Designing a minibinder for a tail fiber assembly protein

An asparagine stands out among the hydrophobic residues of a strand in the target, a tail fiber assembly protein from Enterobacteriaceae. A 67-residue minibinder pairs its second strand with this one and lays its third helix alongside. All complexes here are computer models, and every binding outcome is predicted from them, not measured.

Target sequence: MKCALIKNNQVMNIIEIDEGGINEFTGGQLILIPEDEVVDIGFSVDGDAFIPPPIPELTDDEIKQLNESKRKEKVAIAANYISKNSLDSKLMLGMLSDEDKRKHAQIITYIDDLNSMNWVPFQM

Starting binder: SPTILERLGDNPNRPFTDADYREFRSGPEIQVYESKGIRFLKSRAAIKSREQLKALVEEAREAIAEQ

Predicted structure:
Amino acid sequence: MKCALIKNNQVMNIIEIDEGGINEFTGGQLILIPEDEVVDIGFSVDGDAFIPPPIPELTDDEIKQLNESKRKEKVAIAANYISKNSLDSKLMLGMLSDEDKRKHAQIITYIDDLNSMNWVPFQM
Amino acid sequence: SPTILERLGDNPNRPFTDADYREFRSGPEIQVYESKGIRFLKSRAAIKSREQLKALVEEAREAIAEQ
Repeated sequence: MKCALIKNNQVMNIIEIDEGGINEFTGGQLILIPEDEVVDIGFSVDGDAFIPPPIPELTDDEIKQLNESKRKEKVAIAANYISKNSLDSKLMLGMLSDEDKRKHAQIITYIDDLNSMNWVPFQM
Repeated sequence: SPTILERLGDNPNRPFTDADYREFRSGPEIQVYESKGIRFLKSRAAIKSREQLKALVEEAREAIAEQ
């Protein structure tokens, strides 16, 4: 049987214990988890309800991988725009307007900023 | 041999190192600390830091000590 071990209205542990052990357990408050209900460490308790954390909990590694993936995608989109519009070649040949030169420089700066960022947790 | 959770749970004076946390992260999604017929389940997905894992193992140990 799976139970949530509760402290300060938070799920501190998930335990497996037999039915007799539930009645004899003195290590804290236990709430039985129905077999069809998903409960994990970090959930809250409000009355009889298990409440998931308000934001999905990601590991440090998952946050790092998500940030790296998103950075690479943004760089690829920006690099593809430069390639598809031949901006490098047109700049060298003097074929860009002042507005297009400015846009080209902004895209390059954007790519450089993305490649030089310190990694922080992804923020919406 | 004992699991990383058993080493941490059964040895309260042992330092919990970054290498120990990496061992936890490299293991199965659900890892178990079992004592006195009680199985404490640690989800890799729910545990975000070394400090959090240490605190959860200490809580399990305290809960067992009250048995």

Each mutant is compared with the baseline, the best design so far.

Binder A60, in the third helix, only grazes target N13. What does A60Y do?

Result: The mutant is expected to be a much weaker binder. It has no reliable pose, possibly because a rigid aromatic ring does not fit here.

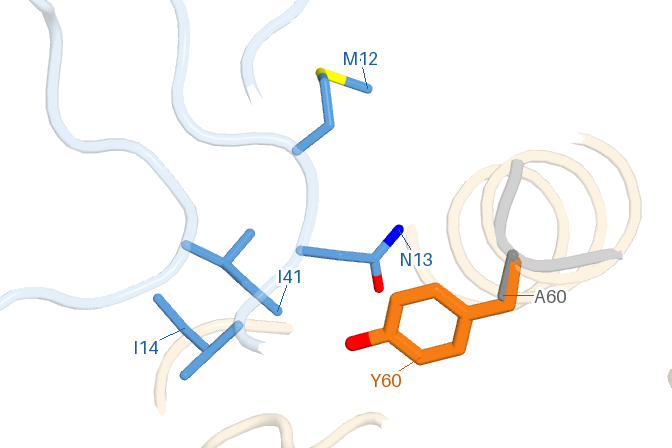
A60Y near target M12, N13, I14 and I41, with the old side chain gray, the new one orange and target residues blue. Throughout, dashed lines are the polar contacts of just the one model drawn; the discussion ignores those that don't recur across predictions.

Binder R39, on the strand, packs against target E16 and makes a backbone hydrogen bond and a salt bridge with it. The binder's terminal Q67 rests on target F25 and hydrogen-bonds to T26. How does R39A/Q67F fare?

Result: The pair is predicted to diminish binding greatly. No dependable complex emerges. Lost polar contacts could be responsible, but neither swap can be singled out.

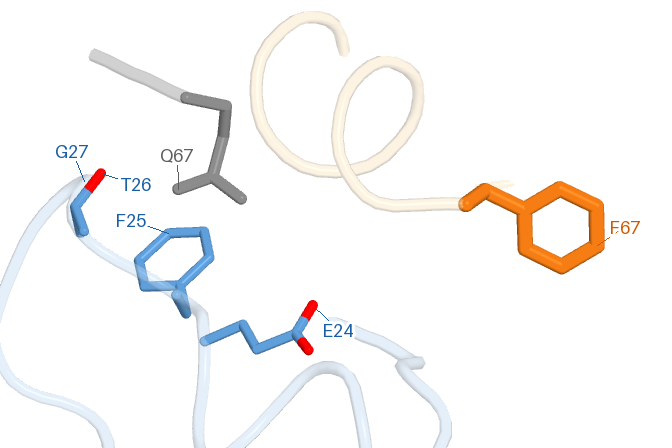
Q67F with target E24, F25, T26 and G27.

Binder F40, on the strand, lies against target N13 and I15, while binder A45, in a loop, has no lasting contact. What follows from F40E/A45T?

Result: A far weaker binder is expected, with an uncertain pose. A charge beside hydrophobic target I15 may be costly, though this mutant cannot separate the swaps.

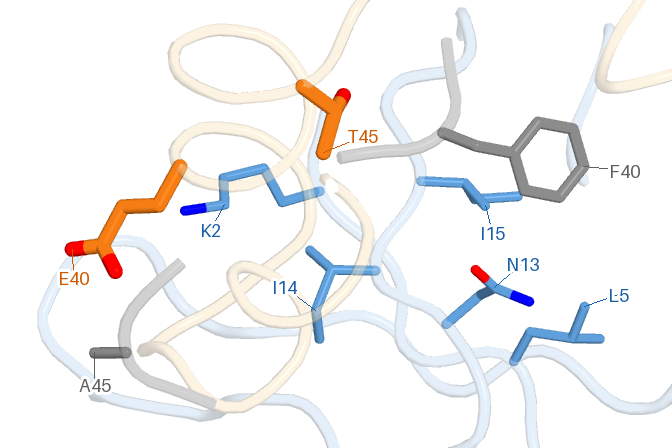
F40E/A45T with target K2, L5, N13, I14 and I15.

Binder A63, in the third helix, sits against target G27, and binder R39 pairs with target E16. What about R39L/A63S?

Result: Predicted binding diminishes sharply, and the binder cannot be placed reliably. Leucine cannot form the salt bridge, and serine adds polarity at a close contact; either might matter.

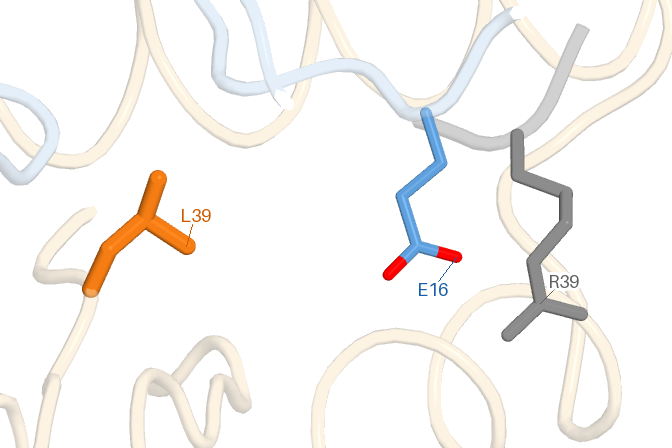
R39L beside target E16.

On the binder's strand, I38 nestles against target I15, I17 and F25. Binder L41 packs against target I14 and E16, and shares a backbone hydrogen bond with I14. What does I38R/L41G bring?

Result: This mutant is expected to be a much weaker binder. Its pose is unresolved. Arginine brings charge to a hydrophobic patch, while glycine removes packing and may loosen the strand, so both are suspects.

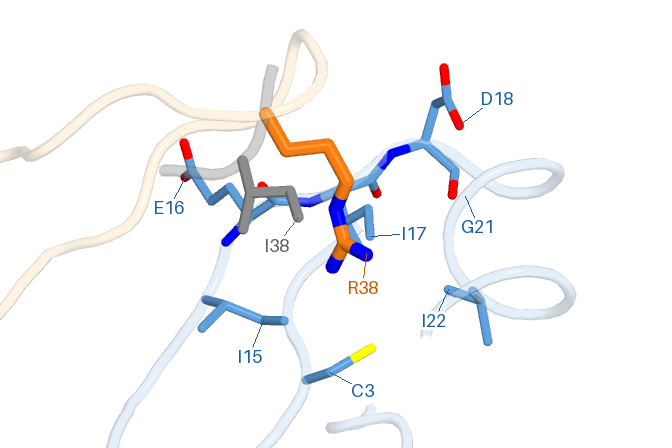
I38R with target residues including I15, E16 and I17.

Binder E59, in the third helix, forms a salt bridge with target K7 and touches M12. How does E59N compare?

Result: The swap is predicted to boost binding and enters the baseline. N59 still touches target M12 and hydrogen-bonds to target N13, as the backbone of binder L56 now does too. A shorter, neutral side chain seems to suit this spot, even without the salt bridge.

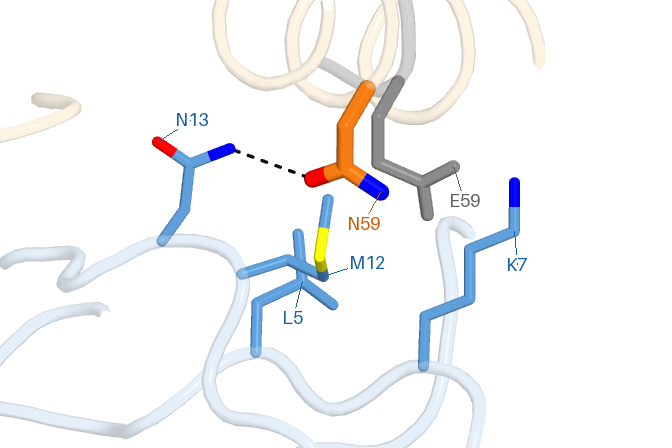
E59N with target L5, K7, M12 and N13.

Binder L56, one helical turn away, leans on target M12 and I41. What happens with L56W?

Result: Binding is predicted to diminish greatly. No trustworthy pose is found, and tryptophan is probably too large for the space.

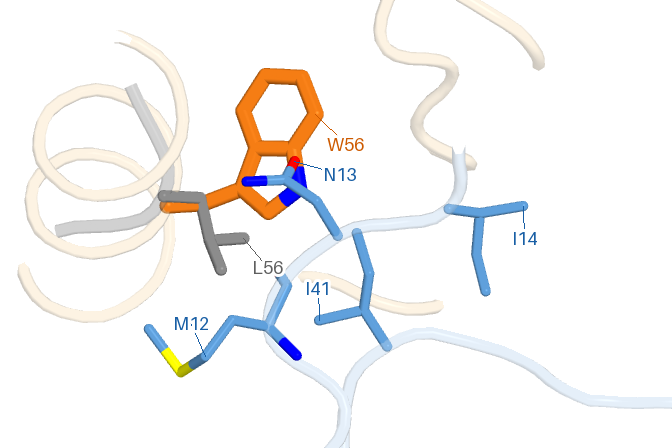
L56W with target M12, N13, I14 and I41.

Binder S49, in a loop, just brushes target D60. Does S49H make a difference?

Result: The mutant is expected to be a far weaker binder, with no clear pose. So slight a contact does not explain the loss.

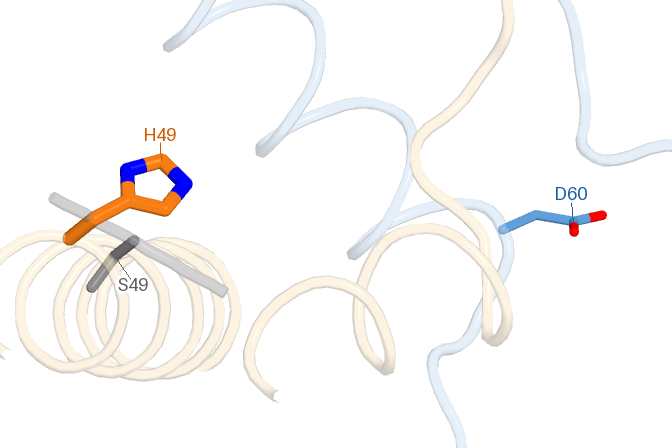
S49H beside target D60.

Binder L41 pairs its backbone with target I14 and lies against I14 and E16. What does the similarly sized swap L41N do?

Result: It is predicted to diminish binding severely, leaving the pose uncertain. Asparagine could make the same backbone bond, which suggests that leucine's hydrophobic packing, or its better fit to a strand, matters.

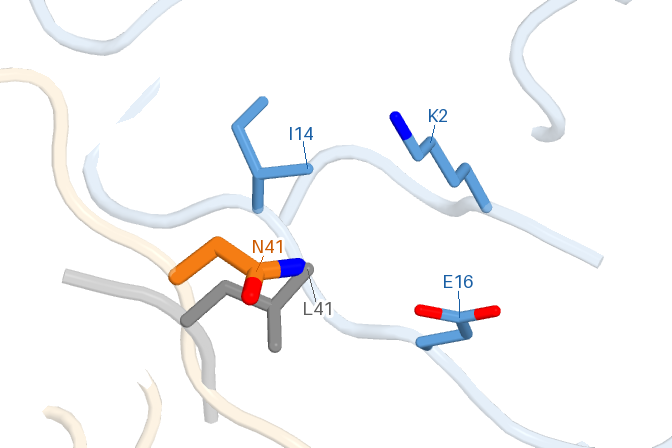
L41N with target K2, I14 and E16.

Next along the binder's strand, K42 hydrogen-bonds to target N13. How does K42F fare?

Result: The mutant is expected to be a stronger binder and becomes the baseline. F42 only skims target N13, and the backbone bond from binder L56 to N13 disappears, so the contacts do not account for the gain.

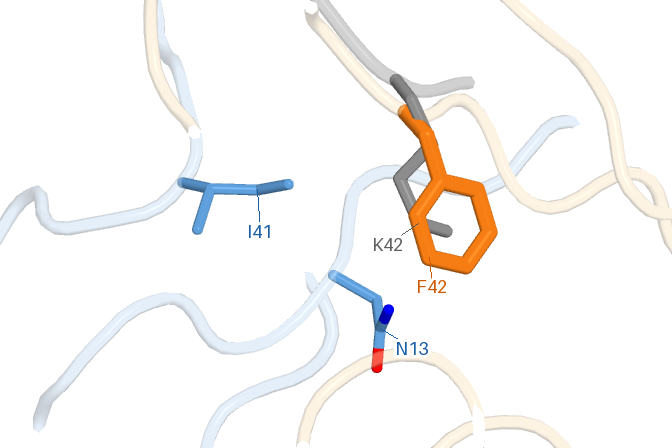
K42F with target N13 and I41.

Binder R25, in the second helix, rests against target T59. What comes of R25V?

Result: Predicted binding is about the same, and the baseline keeps R25. Valine makes no persistent target contact, so the original one probably contributes little.

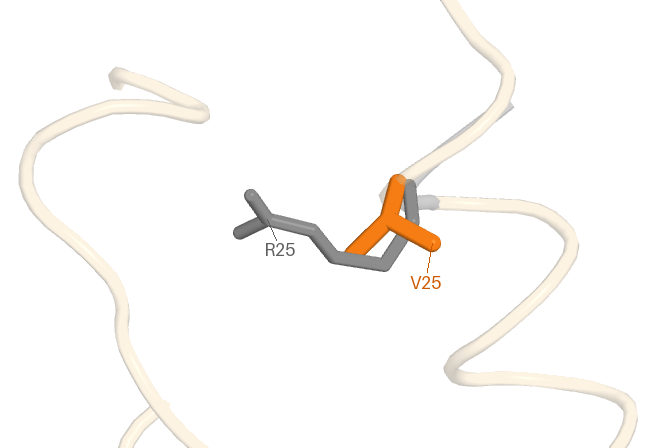
R25V, with no target residue near enough to draw.

Binder L56 still packs against target M12 and I41. What does L56S do?

Result: This swap is predicted to boost binding and is carried forward. S56 hydrogen-bonds to the backbone of target M12, and its own backbone bonds to target N13. Binder A46 and Q52 gain packing against target I41, while binder I38 loses touch with target I17. A small polar residue may let the helix settle closer.

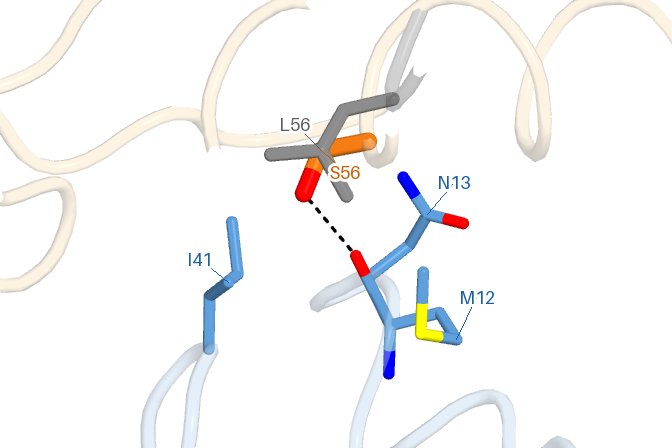
L56S with target M12, N13 and I41.

Binder Y21, in the second helix, has no regular target contact, and binder A60 lightly touches target N13. What is the effect of Y21H/A60M?

Result: A stronger binder is expected, and both swaps join the baseline. H21 grazes target D60, and M60 grazes target N13. Binder I38 regains target I17, while binder A46 loses target I41. These shifts neither explain the gain clearly nor credit either swap. Methionine's flexibility, or the changed surroundings, may let it fit where tyrosine apparently does not.

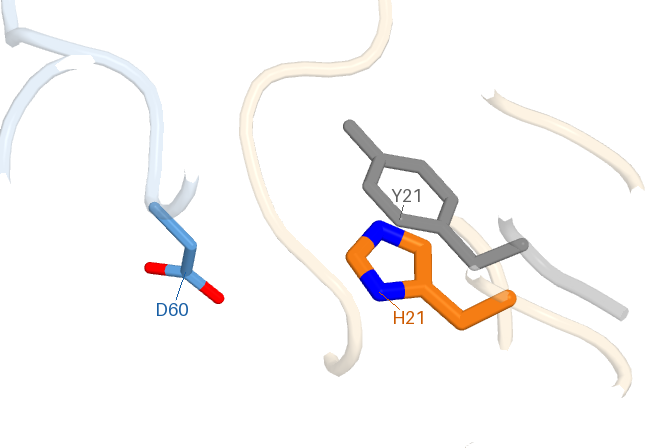
Y21H beside target D60.

Binder R39 retains its packing, backbone bond and salt bridge with target E16. What about R39V, which introduces a residue common in strands?

Result: The mutant is expected to be a much weaker binder and lacks a dependable pose. This lone swap implicates the arginine side chain, probably through its salt bridge, in keeping with the alanine and leucine mutants.

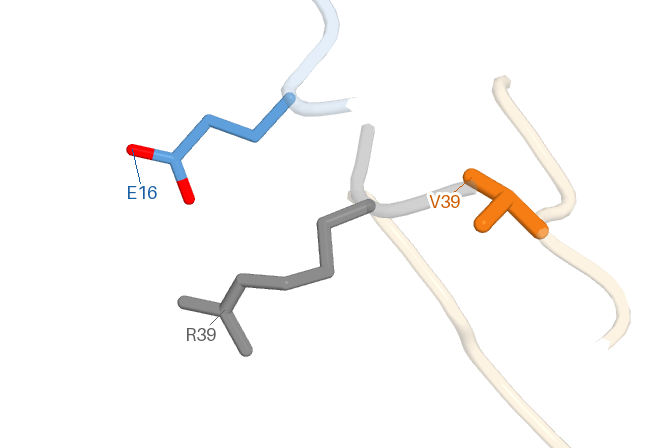
R39V beside target E16.

Binder N59 touches target M12 and hydrogen-bonds to N13. How does N59T compare?

Result: Little change in binding is predicted, so N59 stays. Threonine packs against target L5 and M12 without the hydrogen bond, suggesting that this bond is replaceable.

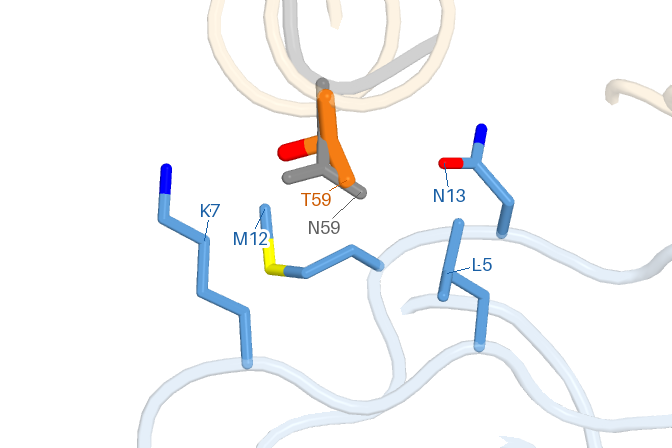
N59T with target L5, K7, M12 and N13.

Binder F40 covers target N13 and I15. What does F40E do on its own?

Result: The swap is predicted to diminish binding greatly, and no reliable pose remains. The loss needs no help from A45T and probably reflects replacing a packed ring with a charged group.

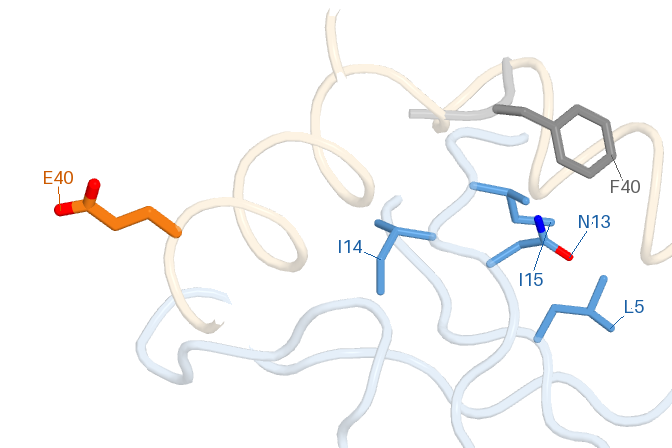
F40E with target L5, N13, I14 and I15.

Binder N59 still contacts target M12 and N13. What happens with N59S?

Result: Expected binding is essentially unchanged, and the baseline stands. Serine hydrogen-bonds to target K7 and N13 and packs against K7 and M12, while binder A63 loses target G27. Several small, neutral polar residues seem to serve equally here.

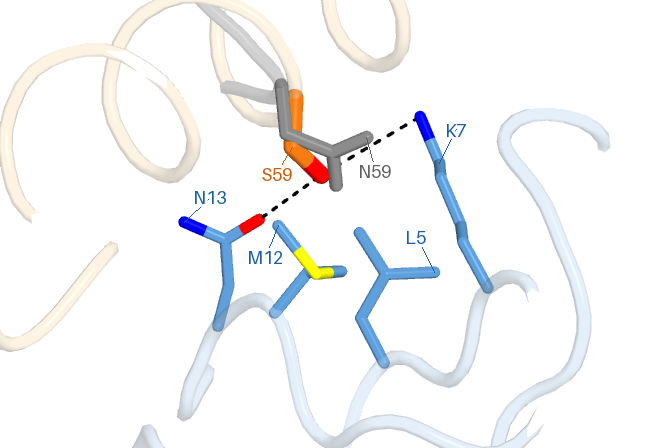
N59S with target L5, K7, M12 and N13.

The best design carries Y21H/K42F/L56S/E59N/A60M. It is expected to be a much stronger binder than the start, and its interface is modeled with confidence.

Final binder: SPTILERLGDNPNRPFTDADHREFRSGPEIQVYESKGIRFLFSRAAIKSREQLKASVENMREAIAEQ

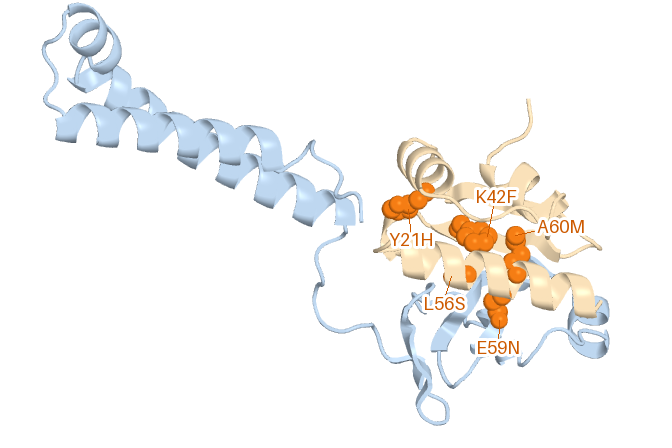
The final complex, with the target pale blue, the binder pale orange and side chains that differ from the start as orange spheres.

The predictions favor a binder strand whose backbone pairs with target I14 and E16. Along it, they favor arginine at binder position 39, facing target E16, and hydrophobic side chains at binder positions 40 and 41, against target I15 and I14. Binder I38 covers target I15, I17 and F25 and probably should stay hydrophobic, though no mutant tests it alone. Phenylalanine is preferred to lysine at binder position 42, for unclear reasons.

In the binder's third helix, the predictions favor small, neutral polar residues facing target M12 and N13: serine at 56, and asparagine, threonine or serine at 59. Binder H21 and M60 are supported only as a pair. On the binder, the predictions argue against losing R39, and against glutamate at 40, asparagine at 41, histidine at 49 and large aromatic rings at 56 or 60.